Biochemist: Which surface does this nanobody cover on its target, an aminoglycoside phosphotransferase from an unclassified Richelia?

Target: MPKIEVYERIAKTVLNQYALVDEKIQFLGHSENVTFFVETATEKFLLRIHQPISVSTDKQWQRPDIIESELLWLTALHRHTDIVVQEPVQNQQGKWITQIIENDTLNILYCSLLHWIDGNISETRANIATSLPTRLTNGSIAST

Starting nanobody: EVQLVESGGGLVQAGGSLRLSCVASGITLNGLANAWYRQPPGNERDWVATIFKELQFYADSVKGRFTVSRDNAKNTLYLQMNSLEPEDTATYYCWDNGYGIWGQGTLVTVSS

Backbone model:
């Protein structure tokens, strides 16, 4: 399976659209999103590549307007509540979503970058919450 | 020298449990991403689980059945596998992202 190596290459290409220096990445997992831990000398982030592993997953995960709504929701939580969330990062073009075209397939992939929050109960909730906002926008957690 | 050695594989009937171990030497498993992958017969390696700091991440196919953990004092990564299915048959590999190294693998066979 070269998928992890492909996603590592994609992650590096996406990160070039942010003002990061000498970033290092570590693959974390792939379910709702492909996720990477990203670290520079001074900062830590979570990179999300919005590509679910299951082909039966609703294509809403690929829609930039839905992804952007999640990011704006996280930003609002950060600014207006006591909830500790991973704050979204804008790319160098001032966009919340970074688009990339996968050269071999010409598929469009959407990516987002979030600040990482270090080790406590709030960090655990925030890391889970980056997956949860997508599920909340689909209504699944509100129903169950 | 840097080395990862997996153990605990074997033959088990469907519904059974196994616990895999991965002992690291020459490196310290402490807060870096460590992962389990598996290679089913005739297929490529698939990601199974990652432990990073205090966080655990799982592939959808194993959520609720597998648990990854790490014992830093023993420098050992574990994979507890419950409710095993024939589709879980694979060689399981330990991965350390910091050094980019694999273990030699341990075979798990789940009979129907």
């Amino acid at each position: 399976m070269p998928k992890i190596e492909v996603y590592e290459r994609i992650a590096k290409t996406v990160l070039n659209q942010y003002a990061l220096v000498d970033e290092k990445i570590q693959f974390l997992g792939h379910s709702e999103n492909v996720t990477f831990f990203v670290e520079t000398a001074t900062e830590k982030f979570l990179l999300r590549i919005h590509q679910p592993i299951s082909v039966s997953t609703d294509k809403q995960w690929q829609r930039p307007d839905i992804i952007e709504s999640e990011l704006l929701w996280l930003t609002a939580l950060h600014r207006h509540t006591d909830i500790v969330v991973q704050e979204p990062v804008q790319n160098q073009q001032g966009k919340w979503i970074t688009q990339i075209i996968e050269n071999d397939t010409l598929n469009i992939l959407y990516c987002s970058l979030l600040h990482w929050i270090d080790g406590n109960i709030s960090e655990t909730r925030a890391n889970i919450a980056t997956s949860l906002p997508t599920r909340l926008t689909n209504g699944s957690i509100a129903s169950t | 020298e840097v080395q990862l050695v997996e153990s605990g594989g074997g033959l088990v009937q469907a519904g059974g449990s196994l616990r895999l171990s991965c002992v690291a030497s020459g490196i310290t498993l402490n807060g870096l991403a460590n992962a389990w992958y598996r290679q089913p017969p005739g297929n490529e390696r698939d990601w199974v689980a990652t432990i990073f700091k205090e966080l655990q991440f799982y592939a959808d196919s194993v959520k609720g059945r597998f648990t990854v953990s790490r014992d830093n004092a023993k420098n050992t990564l574990y994979l507890q596998m419950n409710s095993l299915e024939p589709e879980d048959t694979a060689t399981y590999y330990c991965w350390d992202n910091g050094y980019g190294i694999w273990g030699q693998g341990t075979l798990v066979t789940v009979s129907s």

Structural biologist: Mainly a strand, target Q26 to H30, with nearby F37 and W116. Numbering is sequential along each chain, with no antibody scheme. The structures are computer models, and every binding effect is predicted from them rather than measured.

Biochemist: Does the binder gain or lose affinity with F52L+F57Y+Y58S?

Structural biologist: In CDR2, F52 rests against target L28, F37 and W116, F57 meets L28, and Y58 has no steady partner. The variant is predicted to lose affinity. No reliable pose emerges, though leucine may cover that hydrophobic patch less fully.

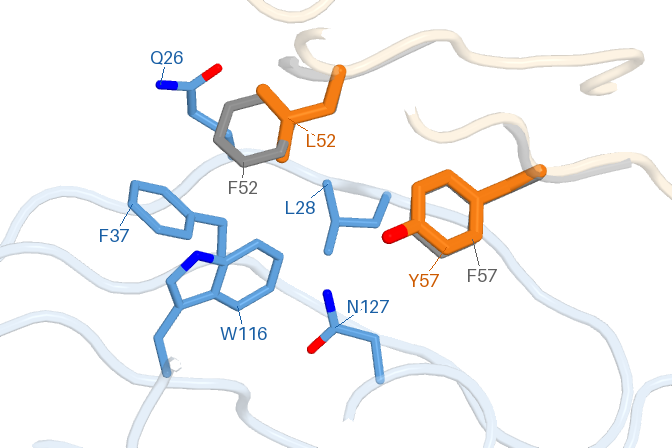
F52L+F57Y overlaid on the earlier pose, with old side chains gray, new ones orange, and target residues including L28, F37 and W116 blue. Each close-up shows one of several predicted models, with close polar atoms joined by dashes; a bond that most other predictions lack is treated as absent in the text.

Biochemist: Is L32G+Y58Q likely to gain or lose affinity?

Structural biologist: L32, in CDR1, only grazes target Q26, and Y58 makes no lasting contact. A gain is predicted, making this the baseline. Neither new residue adds contacts, but binder E54 and Q56 form backbone hydrogen bonds with target A142 and S140, and binder L55 reaches target I141. The substitutions may help indirectly, by letting CDR2 settle differently.

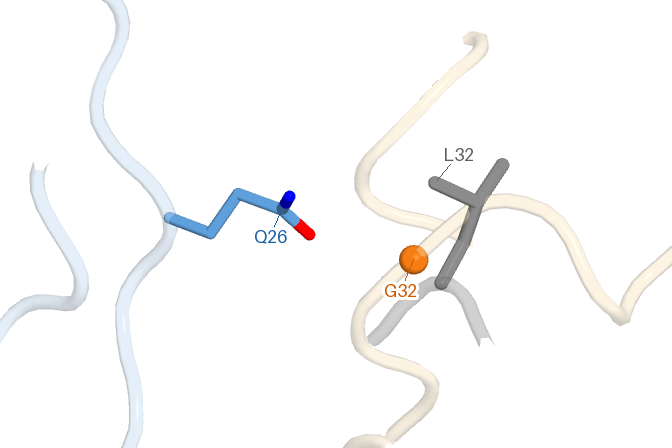
L32G beside target Q26.

Biochemist: Weaker or stronger with F52N+L55F?

Structural biologist: F52 covers the hydrophobic patch, while L55 lies against target W116 and I141. Much weaker, by prediction, with no dependable pose. Polar asparagine probably suits the patch poorly, although the bulkier residue 55 could contribute.

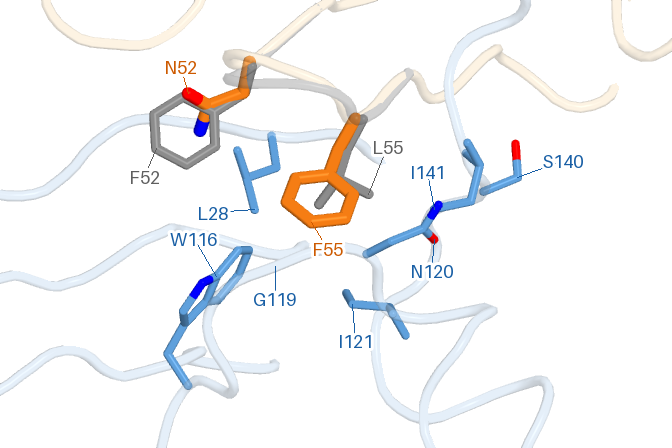
F52N+L55F overlaid on the earlier pose near target L28, W116 and I141.

Biochemist: Does T50L+L55I+F57V gain or lose against the baseline?

Structural biologist: T50 touches target L28 and hydrogen-bonds to its backbone. L55 meets target W116 and I141, and F57 meets target L28, N138 and G139. Predicted affinity falls sharply, and the placement is uncertain. Leucine lacks threonine's hydroxyl and valine is much smaller than phenylalanine, so both bonding and packing may suffer.

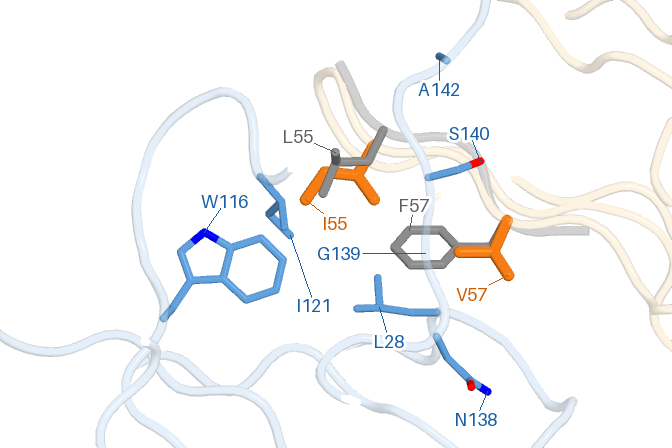
L55I+F57V overlaid on the earlier pose near target L28, W116 and N138.

Biochemist: What is likely for A33S+L55D+Q56T?

Structural biologist: A33's backbone bonds to target Q26, L55 touches target W116 and I141, and Q56 engages target S140 and A142. The prediction is a gain, and this becomes the baseline. The pose shifts: S33 keeps the backbone bond, packs against Q26 and hydrogen-bonds to target F27's backbone, as binder N97 now does too. D55 merely brushes the target and T56 has no steady contact. Better anchoring on the strand plausibly outweighs those CDR2 losses.

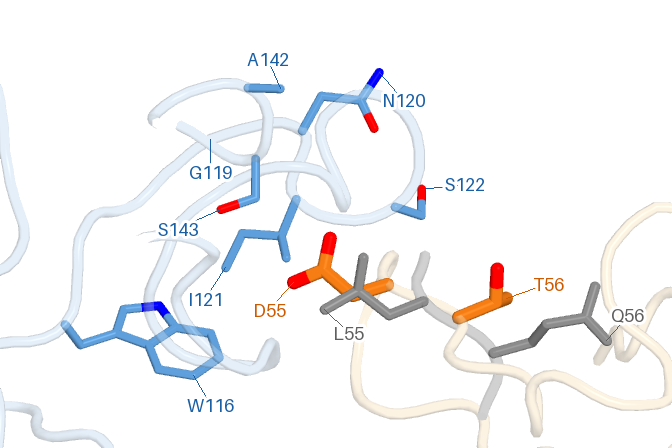
L55D+Q56T near target W116, I121 and A142.

Biochemist: Is the binder weaker or stronger with F52W+N97Y?

Structural biologist: F52 now touches target Q26, L28 and F37, while N97, in CDR3, touches Q26 and bonds to target F27's backbone. Modelled binding is far weaker. There is no trustworthy pose, but either larger ring could crowd the strand.

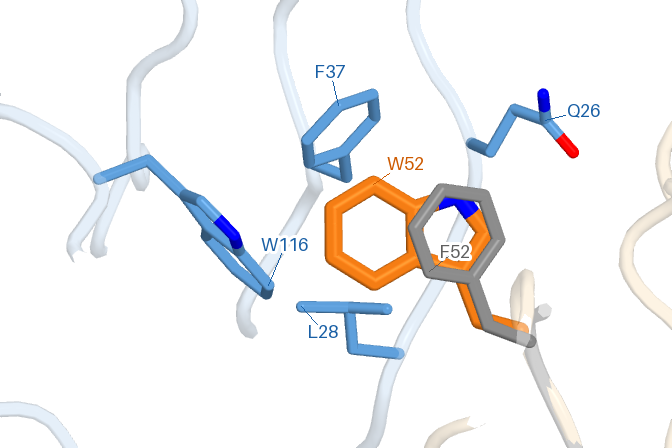
F52W overlaid on the earlier pose near target Q26, L28, F37 and W116.

Biochemist: Does S33A+N34V+N97D raise or lower affinity?

Structural biologist: S33 and N97 both hold target Q26 and F27, whereas N34 has no steady partner. Computed affinity drops greatly. In a shifted pose, A33 keeps only its backbone bond and D97 scarcely reaches Q26. Losing both hydrogen bonds to F27 is a likely cause, though an effect of N34V cannot be excluded.

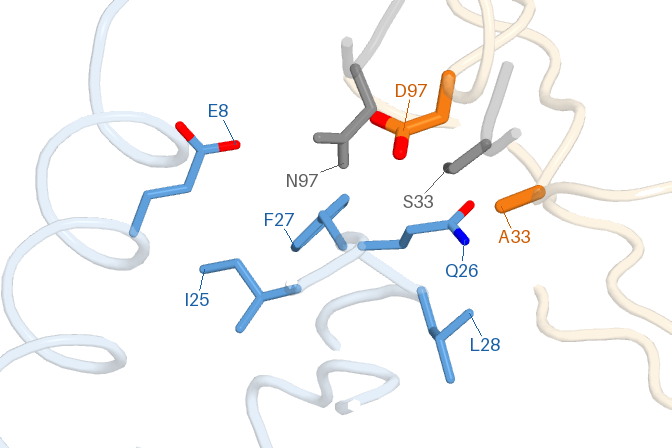
S33A+N97D beside target Q26, F27 and L28.

Biochemist: Would you expect a gain or a loss from W95R?

Structural biologist: W95, in CDR3, lies against target I4 and F27. A gain is expected, and the substitution joins the baseline. Arginine still touches I4 and adds a salt bridge to E8 on the same target helix. Binder Y37 also reaches I4, and binder F52 regains target W116. This lone substitution earns the credit, probably because arginine combines a greasy stem with a complementary charge.

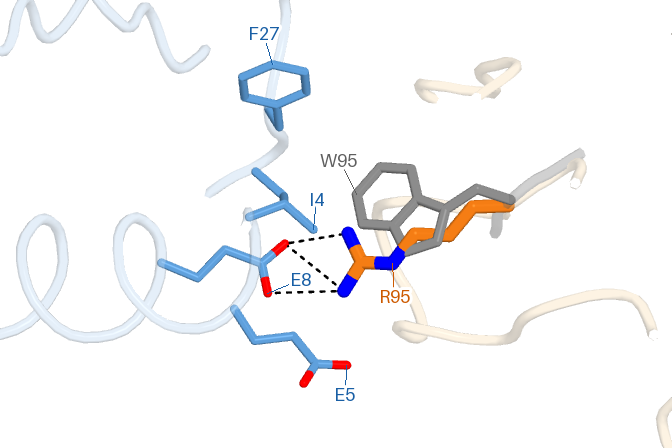
W95R among target I4, E5, E8 and F27.

Biochemist: Weaker or stronger with K53Q+E54R+R95H?

Structural biologist: K53 sits near the like-charged target K44, E54 has no regular contact, and R95 holds target I4 and E8. Far weaker, the models predict. The pose moves, Q53 has no steady partner, and R54 touches target N120. H95 loses the salt bridge, while binder W102 lets go of target I4 and E5. Shorter, mostly neutral histidine probably cannot secure the helix.

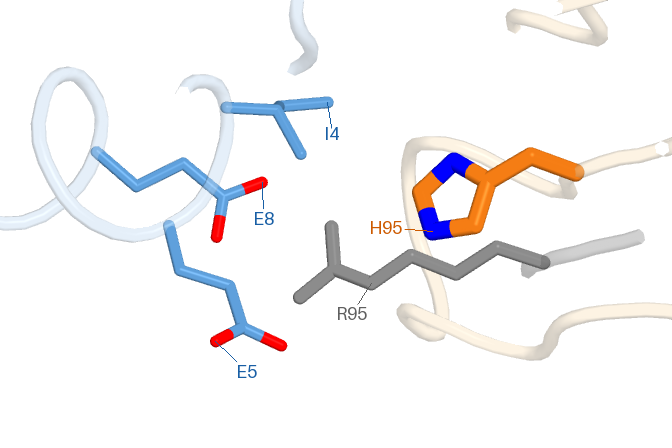
R95H beside target I4, E5 and E8.

Biochemist: Does F52R+K53R+D55E gain or lose affinity?

Structural biologist: F52 covers target L28, F37 and W116, K53 neighbours target K44, and D55 lacks a stable contact. It loses heavily in the prediction, without a convincing pose. Putting a charge on the hydrophobic patch is the likeliest problem.

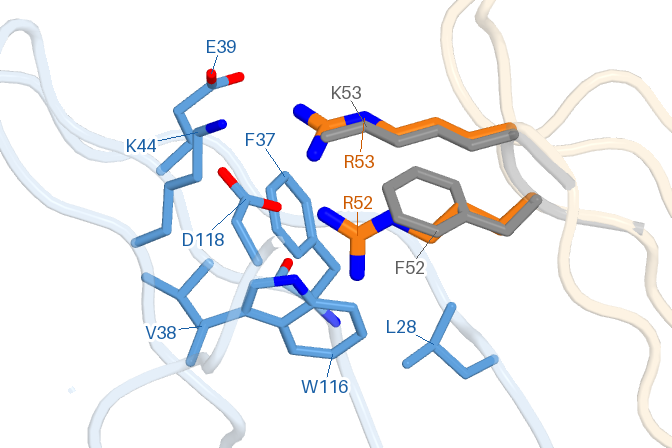
F52R+K53R overlaid on the earlier pose near target L28, F37, K44 and W116.

Biochemist: Is K53R+D55H likely to gain or lose?

Structural biologist: Again, K53 is near target K44 and D55 is unengaged. Likely neither: predicted affinity holds, and the baseline stays. R53 touches target F37 and forms a salt bridge with target E39, while H55 skims target W116 and G119. The added contacts bring no clear benefit, and the models don't show why. This tolerance does point toward F52R as the previous variant's trouble.

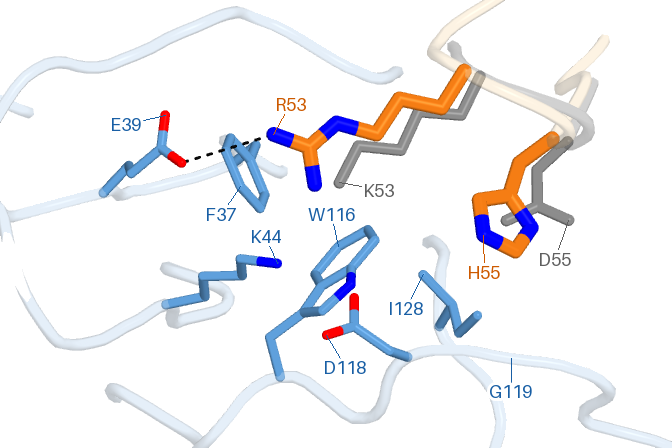
K53R+D55H near target F37, E39, K44 and W116.

Biochemist: Is binding weaker or stronger with F52N+D55S+F57I?

Structural biologist: Both phenylalanines touch target L28, F52 also meets target F37 and W116, and D55 has no steady partner. Predicted binding is much weaker, and no pose is reliable. Removing both rings probably strips away important hydrophobic packing.

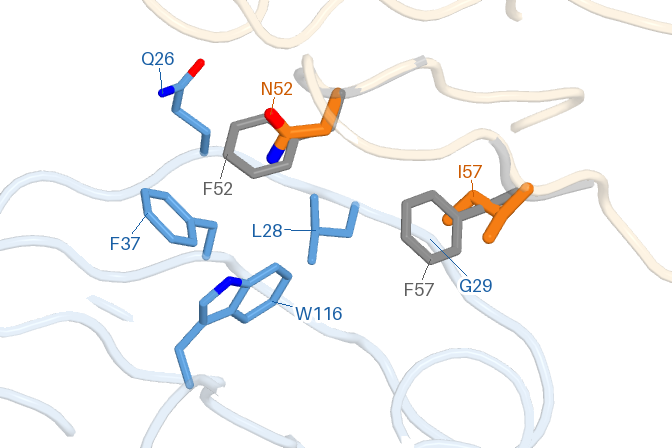
F52N+F57I overlaid on the earlier pose near target L28, F37 and W116.

Biochemist: Does affinity rise or fall with G32L+S33H?

Structural biologist: G32 brushes target Q26, and S33 bonds to target Q26 and F27. Computed affinity falls steeply, leaving the placement unresolved. The starting design accommodates leucine at 32, so I suspect histidine is too large for serine's place, but the two effects aren't separated.

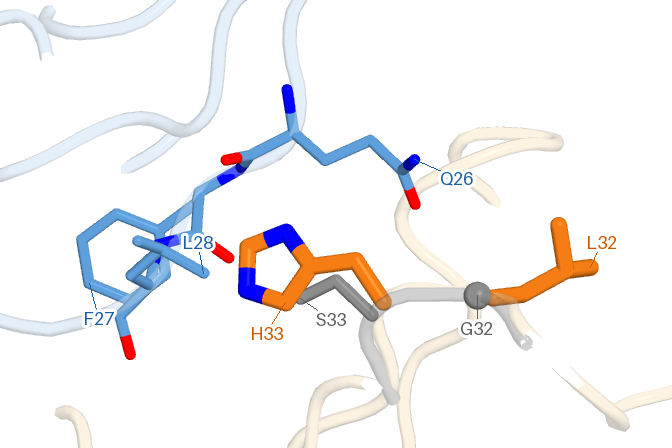
G32L+S33H overlaid on the earlier pose beside target Q26, F27 and L28.

Biochemist: Which way is N30D+S33A+R95W likely to go?

Structural biologist: N30 has no consistent contact, S33 holds the strand, and R95 holds the helix. A large loss is predicted. The new contacts are uncertain, but the two reversions remove the hydroxyl and the charge that seem to anchor those sites.

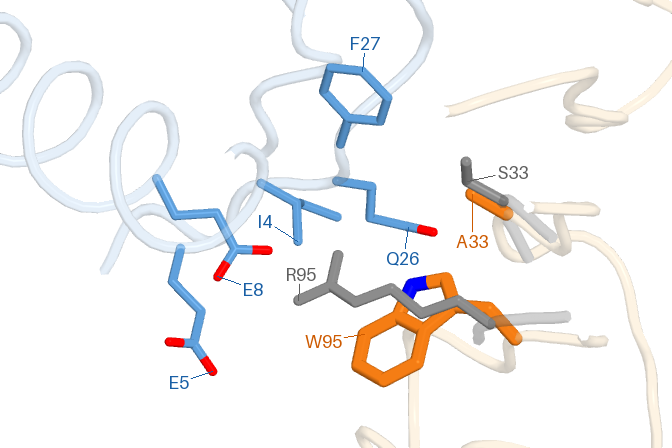
S33A+R95W near target I4, E8, Q26 and F27.

Biochemist: Weaker or stronger with T50I+F52V+D55K?

Structural biologist: T50 bonds to target L28's backbone, F52 covers the hydrophobic patch, and D55 remains unengaged. Far weaker in the models, with no credible pose. Isoleucine cannot supply threonine's side-chain hydrogen bond, and valine probably underfills the patch.

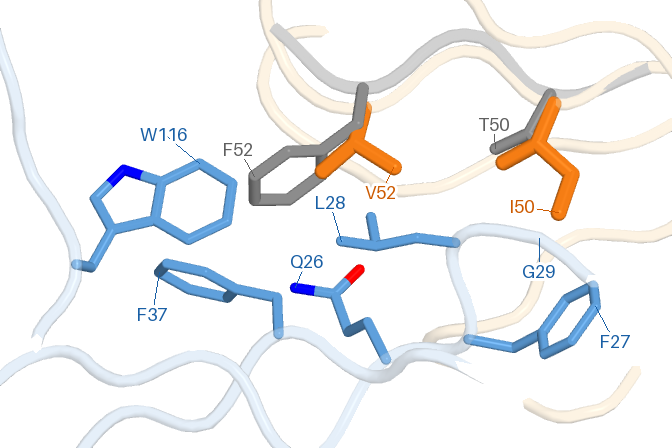
T50I+F52V overlaid on the earlier pose near target L28, F37 and W116.

Biochemist: Which design comes out best overall?

Structural biologist: The one carrying L32G+A33S+L55D+Q56T+Y58Q+W95R. It is predicted to bind far better than the start, with a confidently modelled interface.

Final nanobody: EVQLVESGGGLVQAGGSLRLSCVASGITLNGGSNAWYRQPPGNERDWVATIFKEDTFQADSVKGRFTVSRDNAKNTLYLQMNSLEPEDTATYYCRDNGYGIWGQGTLVTVSS

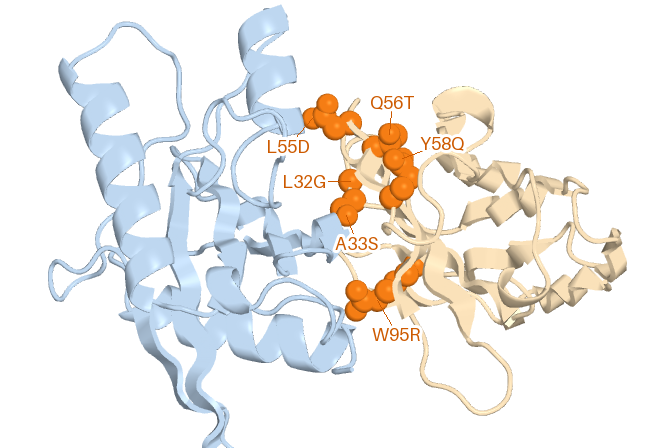
The whole final complex, with the target pale blue, the binder pale orange and side chains that differ from the start as orange spheres.

Biochemist: So what does this target want from a binder?

Structural biologist: The predictions favor small polar side chains that hydrogen-bond to the strand's backbone: binder S33 and N97 to target F27, and binder T50 to target L28. Around them they favor aromatic packing, with binder W47 on target F27, G29 and H30, binder F57 on L28, and binder F52 across target L28, F37 and W116. At the helix, they favor a long, positive side chain, binder R95, opposite target E8, while framework Y37 and W102 cover target I4 and W102 bonds to target E5.

Binder positions 53 and 55 look more tolerant. The predictions argue against removing the hydroxyls at 33 and 50, adding bulk at 33 or 97, losing the charge at 95, or replacing F52. Every variant that replaces F52 fares worse, though each of these warnings rests on substitutions made in combination.